Client: The target is a sulfotransferase domain-containing protein from Nisaea.

Target sequence: MPKIIWLASYPKSGNTWMRAFLANYLLNTAEPVPIGDLRAFSLSDVRPRFYDEVFEGDVRKMTAEQSVRLRPDAQRCLAEAREHDHFVKTHSRQGMLNGTPLIERSVSAGAIYIVRNPFDIVPSYASHLGVEPDQAIDVMADPDHATVEADVQIMTALGRWDAHVESWMDDQSTLPVCLVRYEDLRAVPEQAFGRVIQTLGLPFDTNRLARAIRHCSFEELSRQEEEGGFSERPPHMERFFRAGRSGEGAEELSSLQRQRLVSEFGAVMRKLGYLER

Starting minibinder: MSENSFLSYGEDAATDFFKRYVYYKKMLRNGEKFTEEEKKEFKKLYEDIKEEGDLDDELQELLDSFF

A model of the two together, with the target as the first chain:
Amino acid sequence: MPKIIWLASYPKSGNTWMRAFLANYLLNTAEPVPIGDLRAFSLSDVRPRFYDEVFEGDVRKMTAEQSVRLRPDAQRCLAEAREHDHFVKTHSRQGMLNGTPLIERSVSAGAIYIVRNPFDIVPSYASHLGVEPDQAIDVMADPDHATVEADVQIMTALGRWDAHVESWMDDQSTLPVCLVRYEDLRAVPEQAFGRVIQTLGLPFDTNRLARAIRHCSFEELSRQEEEGGFSERPPHMERFFRAGRSGEGAEELSSLQRQRLVSEFGAVMRKLGYLER
Amino acid sequence: MSENSFLSYGEDAATDFFKRYVYYKKMLRNGEKFTEEEKKEFKKLYEDIKEEGDLDDELQELLDSFF
């Protein structure tokens, strides 16, 4: 029975970059994978098709509460959508909601979880949501934070940023998780992407790795977006792929905003090495 | 191989869908003939991708006319 390999992250933490890297590494061609083809590489846990198969009636009438109860059945459909183990993107936390597992472990092989410094998430998520940074911090600190898709009420439960991270770090889980820091992908890409390749059990090749890193560089992704756009970019944003320098978000936040984030998330930030440098 | 490998069937199995999509997209752009089995398979791949958003206008029109 095919199983899901989750590409999991809080929003604005590098999920698309990891998708681009994996697509380029696995296809392994002389030319970069077009960013428009990333949707063919991996599925998503919010695709209406997988709820249409399990919801009795018209999915446009499905409530967000019903979508949560149907997640395990929808994820069985997701797992069976390919003949073999395959990648599925999620922004969901792990855990239970109203007695239902948010990630169905019986159809899951493991996860790559991408974490990013909340100092850098805030300005990116504020821009993505079309709100001010203080409102984005409110959202990230809300234990009940969830998103609902626009056309079909498929709910993704996120919760607080720190709880989201811990839900994927929980050692009591039987699901293997490869945790990767966005900052390490930037600073030491060969080591960080290489560890992902090794965890997946993929053949390791230094030249193949170097090529895939070049093919998913922010320079390359930004060039492709300029030429053809990108369907995942919110309409109010000028560019989805920007130079993703670490620490840029911290320079955009006020001292009070940074203090608030440390007050809200400091314990998990320290576990990840984001504080005490 | 790592004992902690996530993949049950190796690299080729994990990318089979994506490789087939890329292969058929190239065939379509080149004007190559499809068997009925290939056409049926590609239709399934196309419906999966169409749900996620728009392709570029030229490719979308070509795919729509193909099916």

Consultant: All structures and binding effects discussed here are computed, and none is measured.

Client: The first round puts glutamine in place of the binder's Tyr21. What happens?

Consultant: Tyr21 hydrogen-bonds to the target's Asp37 and rests against both Asp37 and Ala40. The mutation is predicted to destabilize the complex, so the starting design remains the parent sequence. No reliable binding pose emerges. Glutamine can still form hydrogen bonds, which suggests that the missing feature is the ring's broad surface.

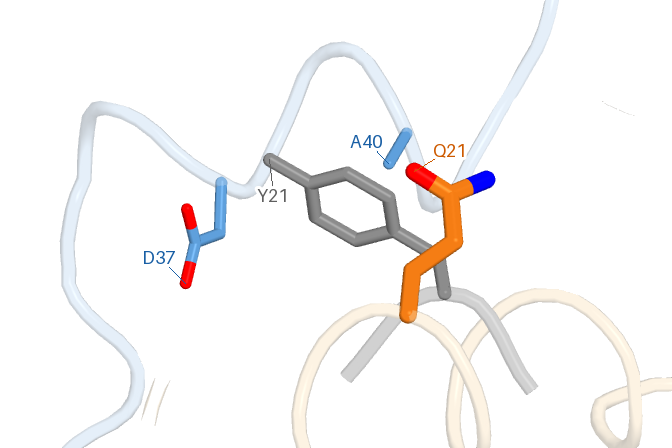
Glutamine in place of Tyr21 near Asp37 and Ala40, with the old side chain gray, the new one orange and target residues blue. Each close-up shows one of several predicted models, with close polar atoms joined by dashes; a bond that most other predictions lack is treated as absent in the text.

Client: What about methionine in place of Phe6, asparagine in place of Tyr9 and valine in place of Ile49?

Consultant: Phe6 lies against the target's Gly110, Ala111, Pro176, Thr199 and Leu200. Tyr9 grazes His84, and Ile49 meets Arg39 and Ala40. Predicted stability is essentially unchanged, and the parent sequence stays. Met6 trades Thr199 for Ile5 and Val177, Asn9 remains peripheral, and Val49 keeps only Ala40. Flexible, nonpolar methionine seems a workable substitute for the ring.

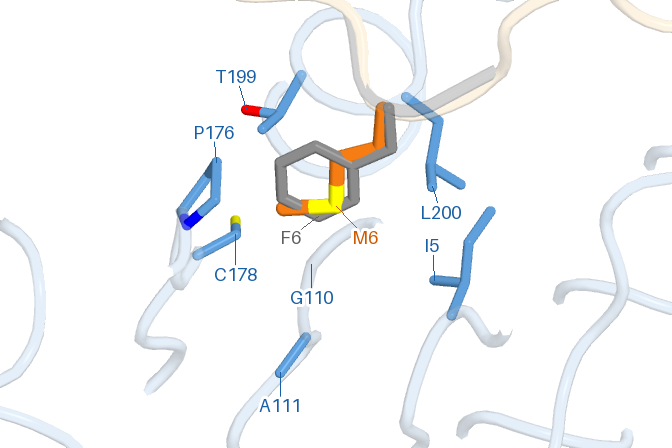
Methionine in place of Phe6, with target residues including Ala111, Pro176 and Leu200.

Client: And arginine in place of Glu11, glycine in place of Ala13 and glutamate in place of Tyr21?

Consultant: Glu11 forms a salt bridge with the target's Arg208 and touches Leu26, Leu202 and Pro203. Ala13 meets His84, and Tyr21 contacts Asp37 and Ala40. This set is predicted to destabilize the complex and is dropped. There is no dependable pose, and any of the mutations could contribute: Arg11 and Glu21 would each face a like charge, while glycine tends to loosen a helix.

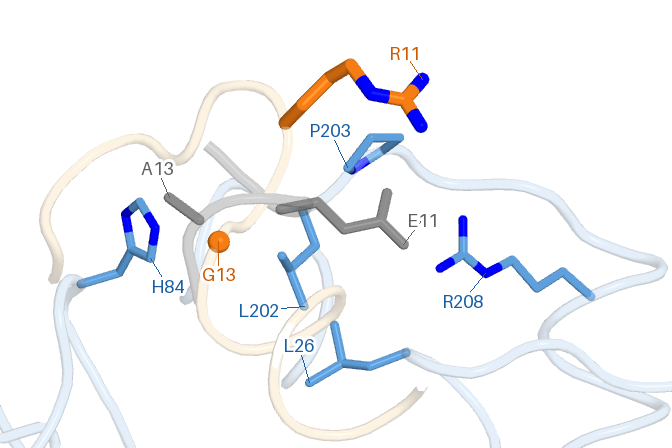
Arginine in place of Glu11 and glycine in place of Ala13, with the target's Leu26, His84, Leu202, Pro203 and Arg208.

Client: How does glutamate in place of Asp54 fare?

Consultant: Asp54, in a binder loop, only brushes the target's Arg39. The complex is predicted to be about as stable as before, so aspartate stays. Glu54 makes a backbone hydrogen bond to Arg39, apparently worth little.

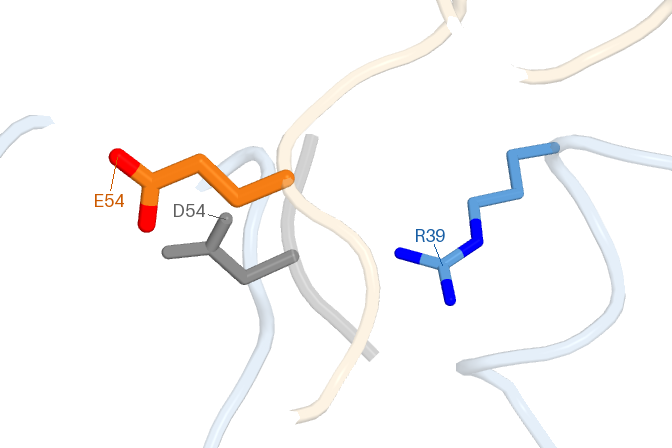
Glutamate in place of Asp54 beside the target's Arg39.

Client: Suppose we put lysine in place of Ser8?

Consultant: This loop serine hydrogen-bonds to the target's Asp85 through both backbone and side chain. No real change in stability is predicted, and the mutation is set aside. Lys8 finds no lasting partner, and the binder's Leu7 and Glu11 lose touch with the target's Leu202. The serine's bonds appear dispensable, perhaps because water can replace them.

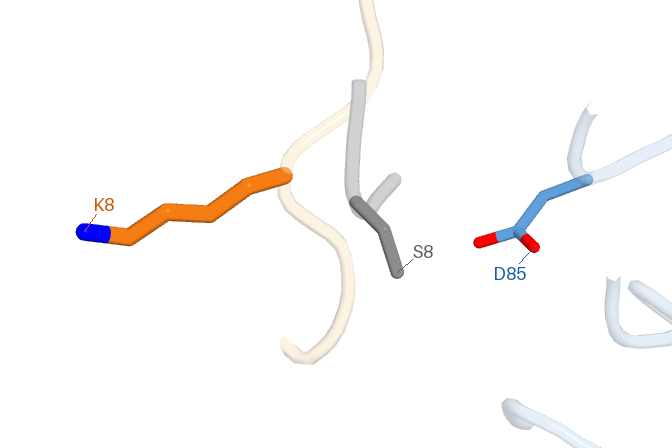
Lysine in place of Ser8 near the target's Asp85.

Client: Now take lysine in place of Ser8, aspartate in place of Tyr9, valine in place of Ala14 and valine in place of Ile49.

Consultant: Ser8 bonds to the target's Asp85, Tyr9 and Ala14 skim His84 and Asp85 respectively, and Ile49 rests on Arg39 and Ala40. Together the mutations are predicted to stabilize the complex, and all enter the parent sequence.

Asp9 lies against His84 and hydrogen-bonds to the backbone of Asp85, despite their like charges. Val14 presses on Asp85, Lys8 hardly reaches it, and Val49 keeps both partners. Elsewhere, the binder's Glu51 gains a salt bridge to the target's Arg49, while Tyr21 stops leaning on Asp37. A closer fit at positions 9 and 14 is a plausible cause, though neither mutation is isolated.

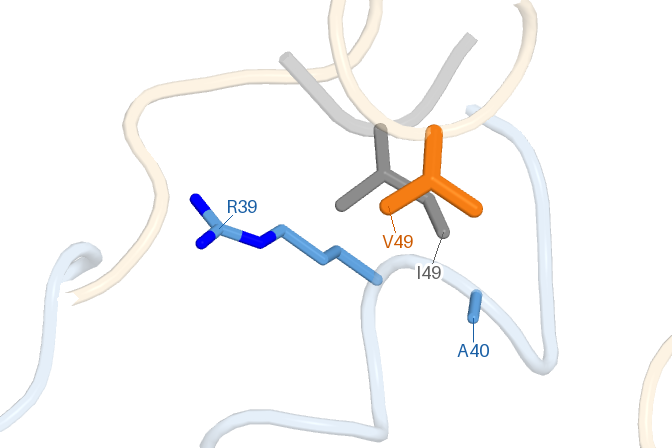
Valine in place of Ile49 with the target's Arg39 and Ala40.

Client: What does tyrosine in place of Leu55 do?

Consultant: Leu55 now rests on the target's Arg39. The prediction is for similar stability, so leucine is retained. Tyr55 meets Gly36 instead, while the binder's Glu51 loses its salt bridge and Asp54 its backbone bond to Arg39. The new contact may merely offset those losses.

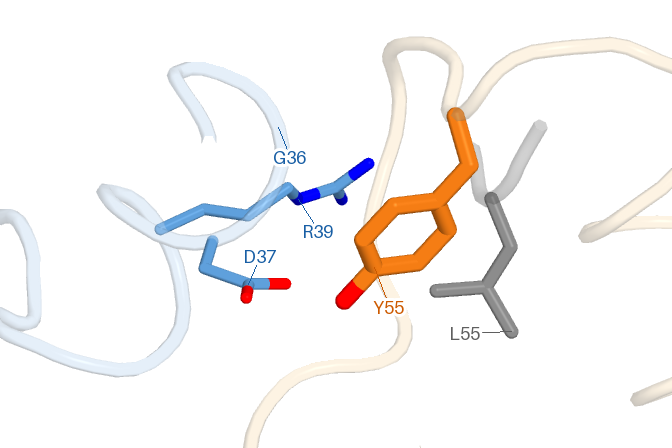
Tyrosine in place of Leu55 near the target's Gly36, Asp37 and Arg39.

Client: How about methionine in place of Phe6, tyrosine in place of Asp9 and valine in place of Leu55?

Consultant: Phe6 occupies the patch around the target's Pro176 and Leu200, Asp9 contacts His84 and Asp85, and Leu55 touches Arg39. Stability is predicted to hold roughly level, and none is adopted. Met6 reaches Cys178 but leaves Thr199, Tyr9 lies against His84 and Asp85, and Val55 has no persistent contact. Unless effects cancel, neither Asp9 nor Leu55 seems essential.

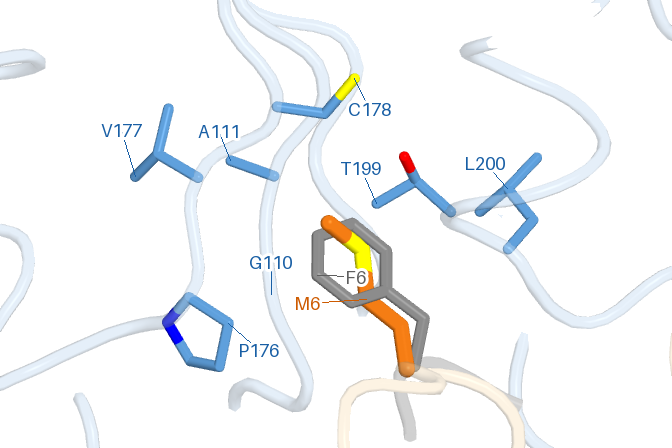
Methionine in place of Phe6, with target residues including Pro176, Cys178 and Leu200.

Client: And alanine in place of Glu51?

Consultant: Glu51, on the binder's second helix, lies against the target's Arg49 and forms a salt bridge with it. Alanine is predicted to stabilize the complex and joins the parent sequence. It still touches Arg49, and the binder's Glu52 and Asp54 gain backbone hydrogen bonds to the target's Arg39 and Ser231, respectively. Exposed salt bridges often contribute little, and a small, helix-favoring residue may let this segment settle better.

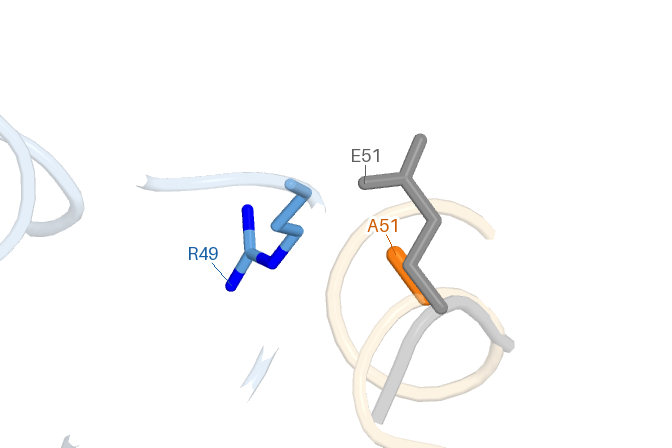
Alanine in place of Glu51 beside the target's Arg49.

Client: What follows from glycine in place of Phe17, alanine in place of Gly53 and valine in place of Leu59?

Consultant: Phe17 rests on the target's Arg82, while Gly53 and Leu59 only graze Arg39 and Asp37, respectively. The combination is predicted to destabilize the complex severely and is discarded. No trustworthy pose results. Losing Phe17 is the leading suspect, since glycine removes a ring and weakens the first helix, but the other mutations could disturb the binder's fold.

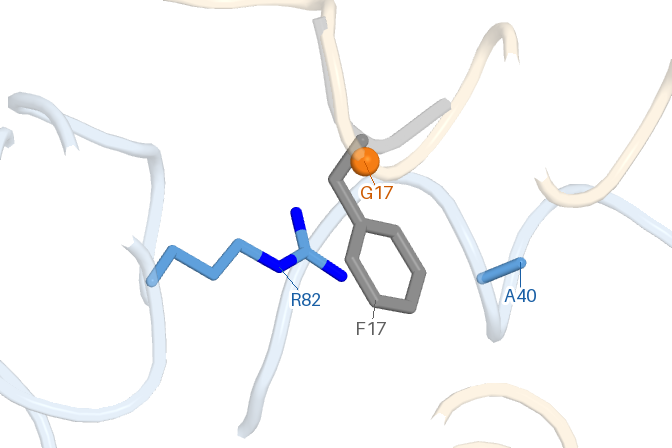
Glycine in place of Phe17 near the target's Ala40 and Arg82.

Client: Consider methionine in place of Phe6, leucine in place of Phe18, glutamate in place of Ala51 and glutamate in place of Asp54.

Consultant: Phe6 sits by the target's Pro176 and Leu200, and Phe18 nestles among Ala23, Leu27, Val33, Asp37, Ala40 and Phe41. Ala51 touches Arg49, and Asp54's backbone bonds to Arg39 and Ser231. These mutations are predicted to destabilize the complex, so the parent sequence stands.

Leu18 keeps only Leu27, Ala40 and Phe41, probably underfilling the site. Glu51 approaches the like charge of the target's Asp52 and undoes an earlier gain. Those look likelier causes than Met6, which stays in its patch, or Glu54, which loses Ser231.

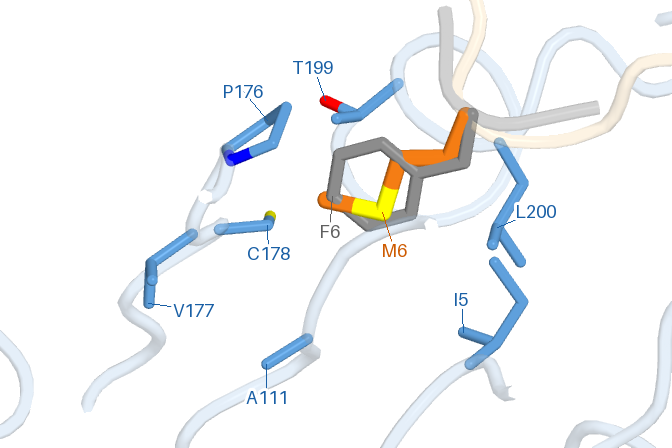
Methionine in place of Phe6, with target residues including Ile5, Pro176 and Thr199.

Client: What of methionine in place of Phe6, valine in place of Leu7 and arginine in place of Lys19?

Consultant: Phe6 covers its usual patch, with a backbone bond to the target's Thr199. Leu7 touches Ile5, Leu200 and Leu202, and Lys19 skims Leu26 and Leu27. This trio is predicted to stabilize the complex and is carried forward.

Met6 and Val7 both make backbone hydrogen bonds with Leu200, Arg19 lies against Leu27, and the binder's Val14 reaches Leu26. A better-seated loop and arginine's larger surface may both help. Methionine has already appeared in neutral and unfavorable sets, so it cannot claim the credit alone.

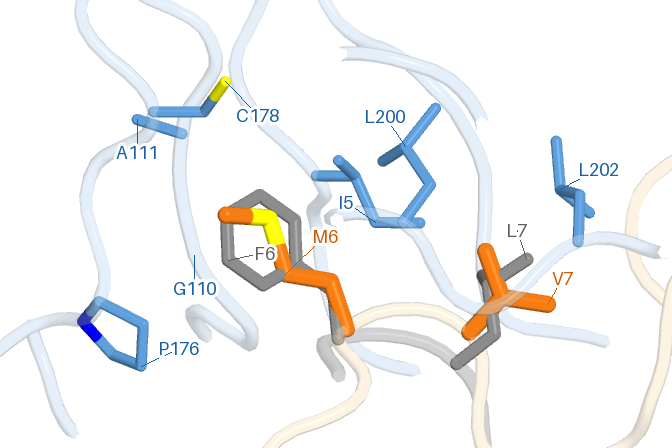
Methionine in place of Phe6 and valine in place of Leu7, with target residues including Pro176, Leu200 and Leu202.

Client: On this parent sequence, what does glutamate in place of Asp54 do?

Consultant: Asp54's backbone bonds to the target's Arg39 and Ser231. The mutation is predicted neither to stabilize nor to destabilize the complex appreciably, and is not kept. Glu54 retains only the Ser231 bond, again suggesting that the Arg39 bond matters little.

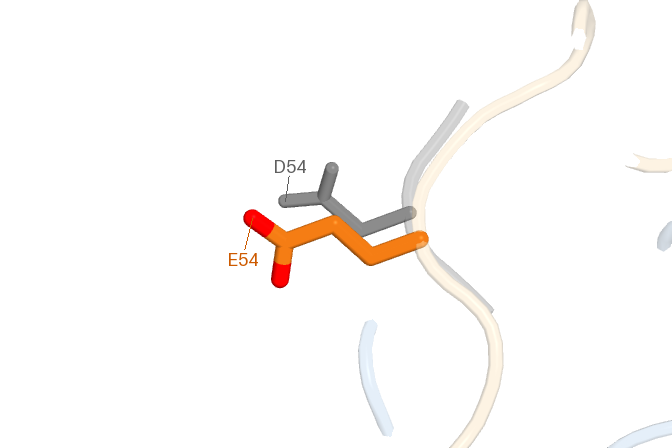
Glutamate in place of Asp54, with no target residue close enough to be drawn.

Client: And leucine in place of Met6, tryptophan in place of Ala51 and tyrosine in place of Glu52?

Consultant: Met6 contacts the target's Gly110, Ala111, Pro176, Val177 and Leu200, and Ala51 touches Arg49. Glu52 forms a salt bridge with Arg49, hydrogen-bonds to Arg39, Ser44 and Arg47, and rests on Leu43. The changes are predicted to destabilize the complex and are left behind.

Tyr52 touches only Pro48, Trp51 finds no partner beyond Arg49, and Leu6 loses Ala111, Val177 and its backbone bond while gaining Ile5. Dismantling Glu52's polar network is a likely cost, though it is not isolated.

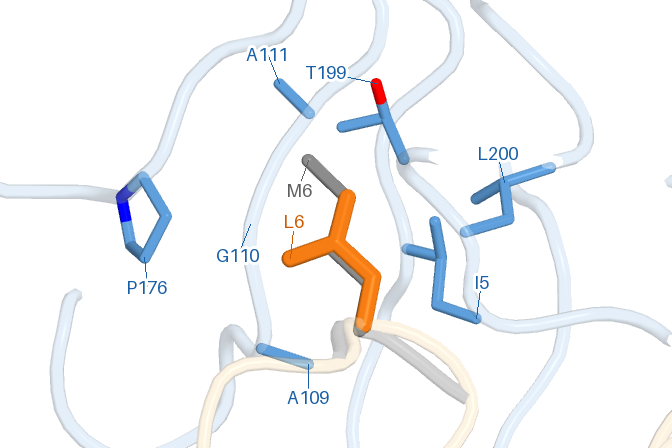
Leucine in place of Met6, with target residues including Ile5, Gly110, Pro176 and Leu200.

Client: What happens with arginine in place of Val7, serine in place of Lys25 and tryptophan in place of Asp48?

Consultant: Val7 sits against the target's Leu200 and Leu202. Lys25 forms a salt bridge with Asp37, as Asp48 does with Arg49. The set is predicted to destabilize the complex greatly, and the parent sequence is unchanged. No convincing pose is found. Putting a charge against leucines while removing both charge pairings could explain this, but the blame cannot be divided.

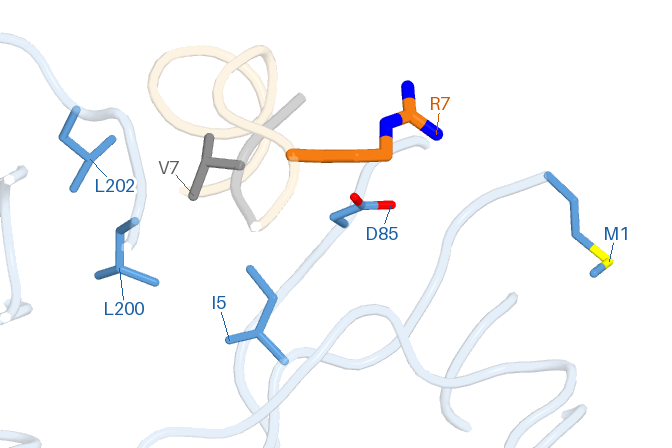
Arginine in place of Val7, with target residues including Ile5, Leu200 and Leu202.

Client: How does phenylalanine in place of Tyr21 do?

Consultant: By now Tyr21 rests only on the target's Ala40, without its original bond to Asp37. Phenylalanine is predicted to stabilize the complex and enters the parent sequence. It makes the same contact, so contacts alone do not explain the gain. Shedding a hydroxyl with no target partner may make burial easier. A preference for a nonpolar ring would also fit the glutamine and glutamate results.

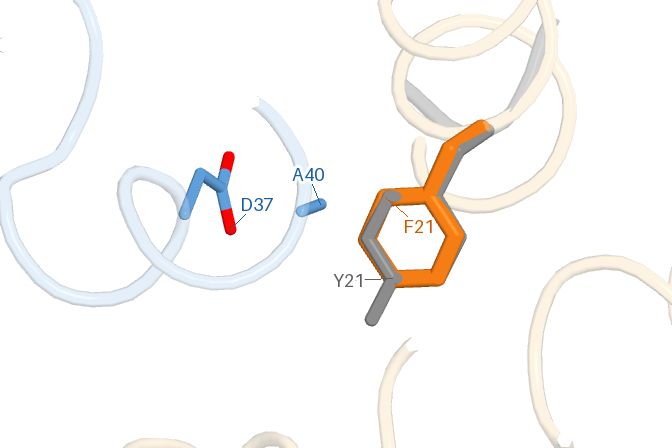
Phenylalanine in place of Tyr21 near the target's Asp37 and Ala40.

Client: With Phe21 present, what about glutamate in place of Asp54?

Consultant: Asp54 still bonds through its backbone to the target's Arg39 and Ser231. Predicted stability stays about the same, and aspartate remains. Glu54 keeps both bonds, while the binder's Asp56 gains one to Ser231 and Arg19 loses one to Leu26. Side-chain length probably matters little where the backbone makes the contacts.

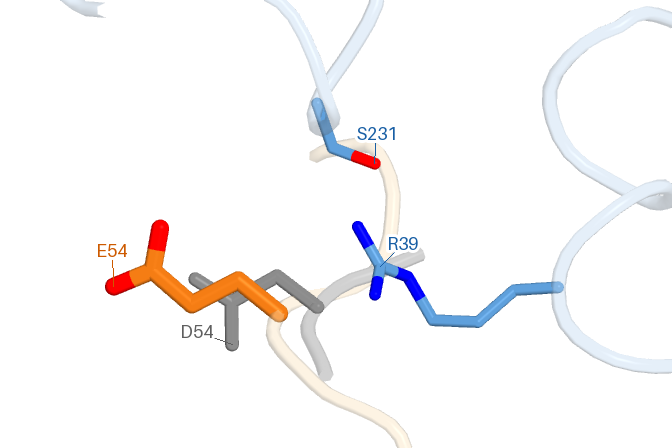
Glutamate in place of Asp54 with the target's Arg39 and Ser231.

Client: Which design comes out best overall?

Consultant: The parent sequence that gained Phe21. It also carries Met6, Val7, Lys8, Asp9, Val14, Arg19, Val49 and Ala51, and is predicted to form a far more stable complex than the starting design, with a confidently modelled interface.

Final minibinder: MSENSMVKDGEDAVTDFFRRFVYYKKMLRNGEKFTEEEKKEFKKLYEDVKAEGDLDDELQELLDSFF

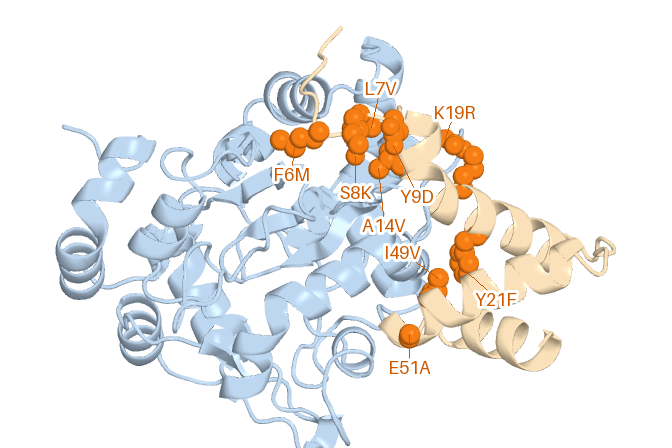
The final complex, with the target pale blue, the binder pale orange and side chains that differ from the start as orange spheres.

Client: So what does this target want from a binder?

Consultant: The predictions favor a nonpolar core on the binder's first helix: Phe18 in the site lined by the target's Ala23, Leu27 and Phe41, Phe21 over Ala40, Phe17 against Arg82, and Val14 against Leu26 and Phe87. In the preceding loop, they favor methionine or phenylalanine at position 6 and a nonpolar residue such as valine at 7, with backbone bonding to the target's Leu200.

Around that core, they favor complementary charges: the binder's Glu11 with the target's Arg208, Lys25 with Asp37, and Asp48 and Glu52 with Arg49. Small alanine suits position 51, while 8, 9, 54 and 55 seem tolerant.

They disfavor a polar replacement for the ring at 21. Shrinking Phe17 or Phe18, placing a charge at 7 and disrupting those charge pairs also look best avoided, although that evidence comes only from combined mutations.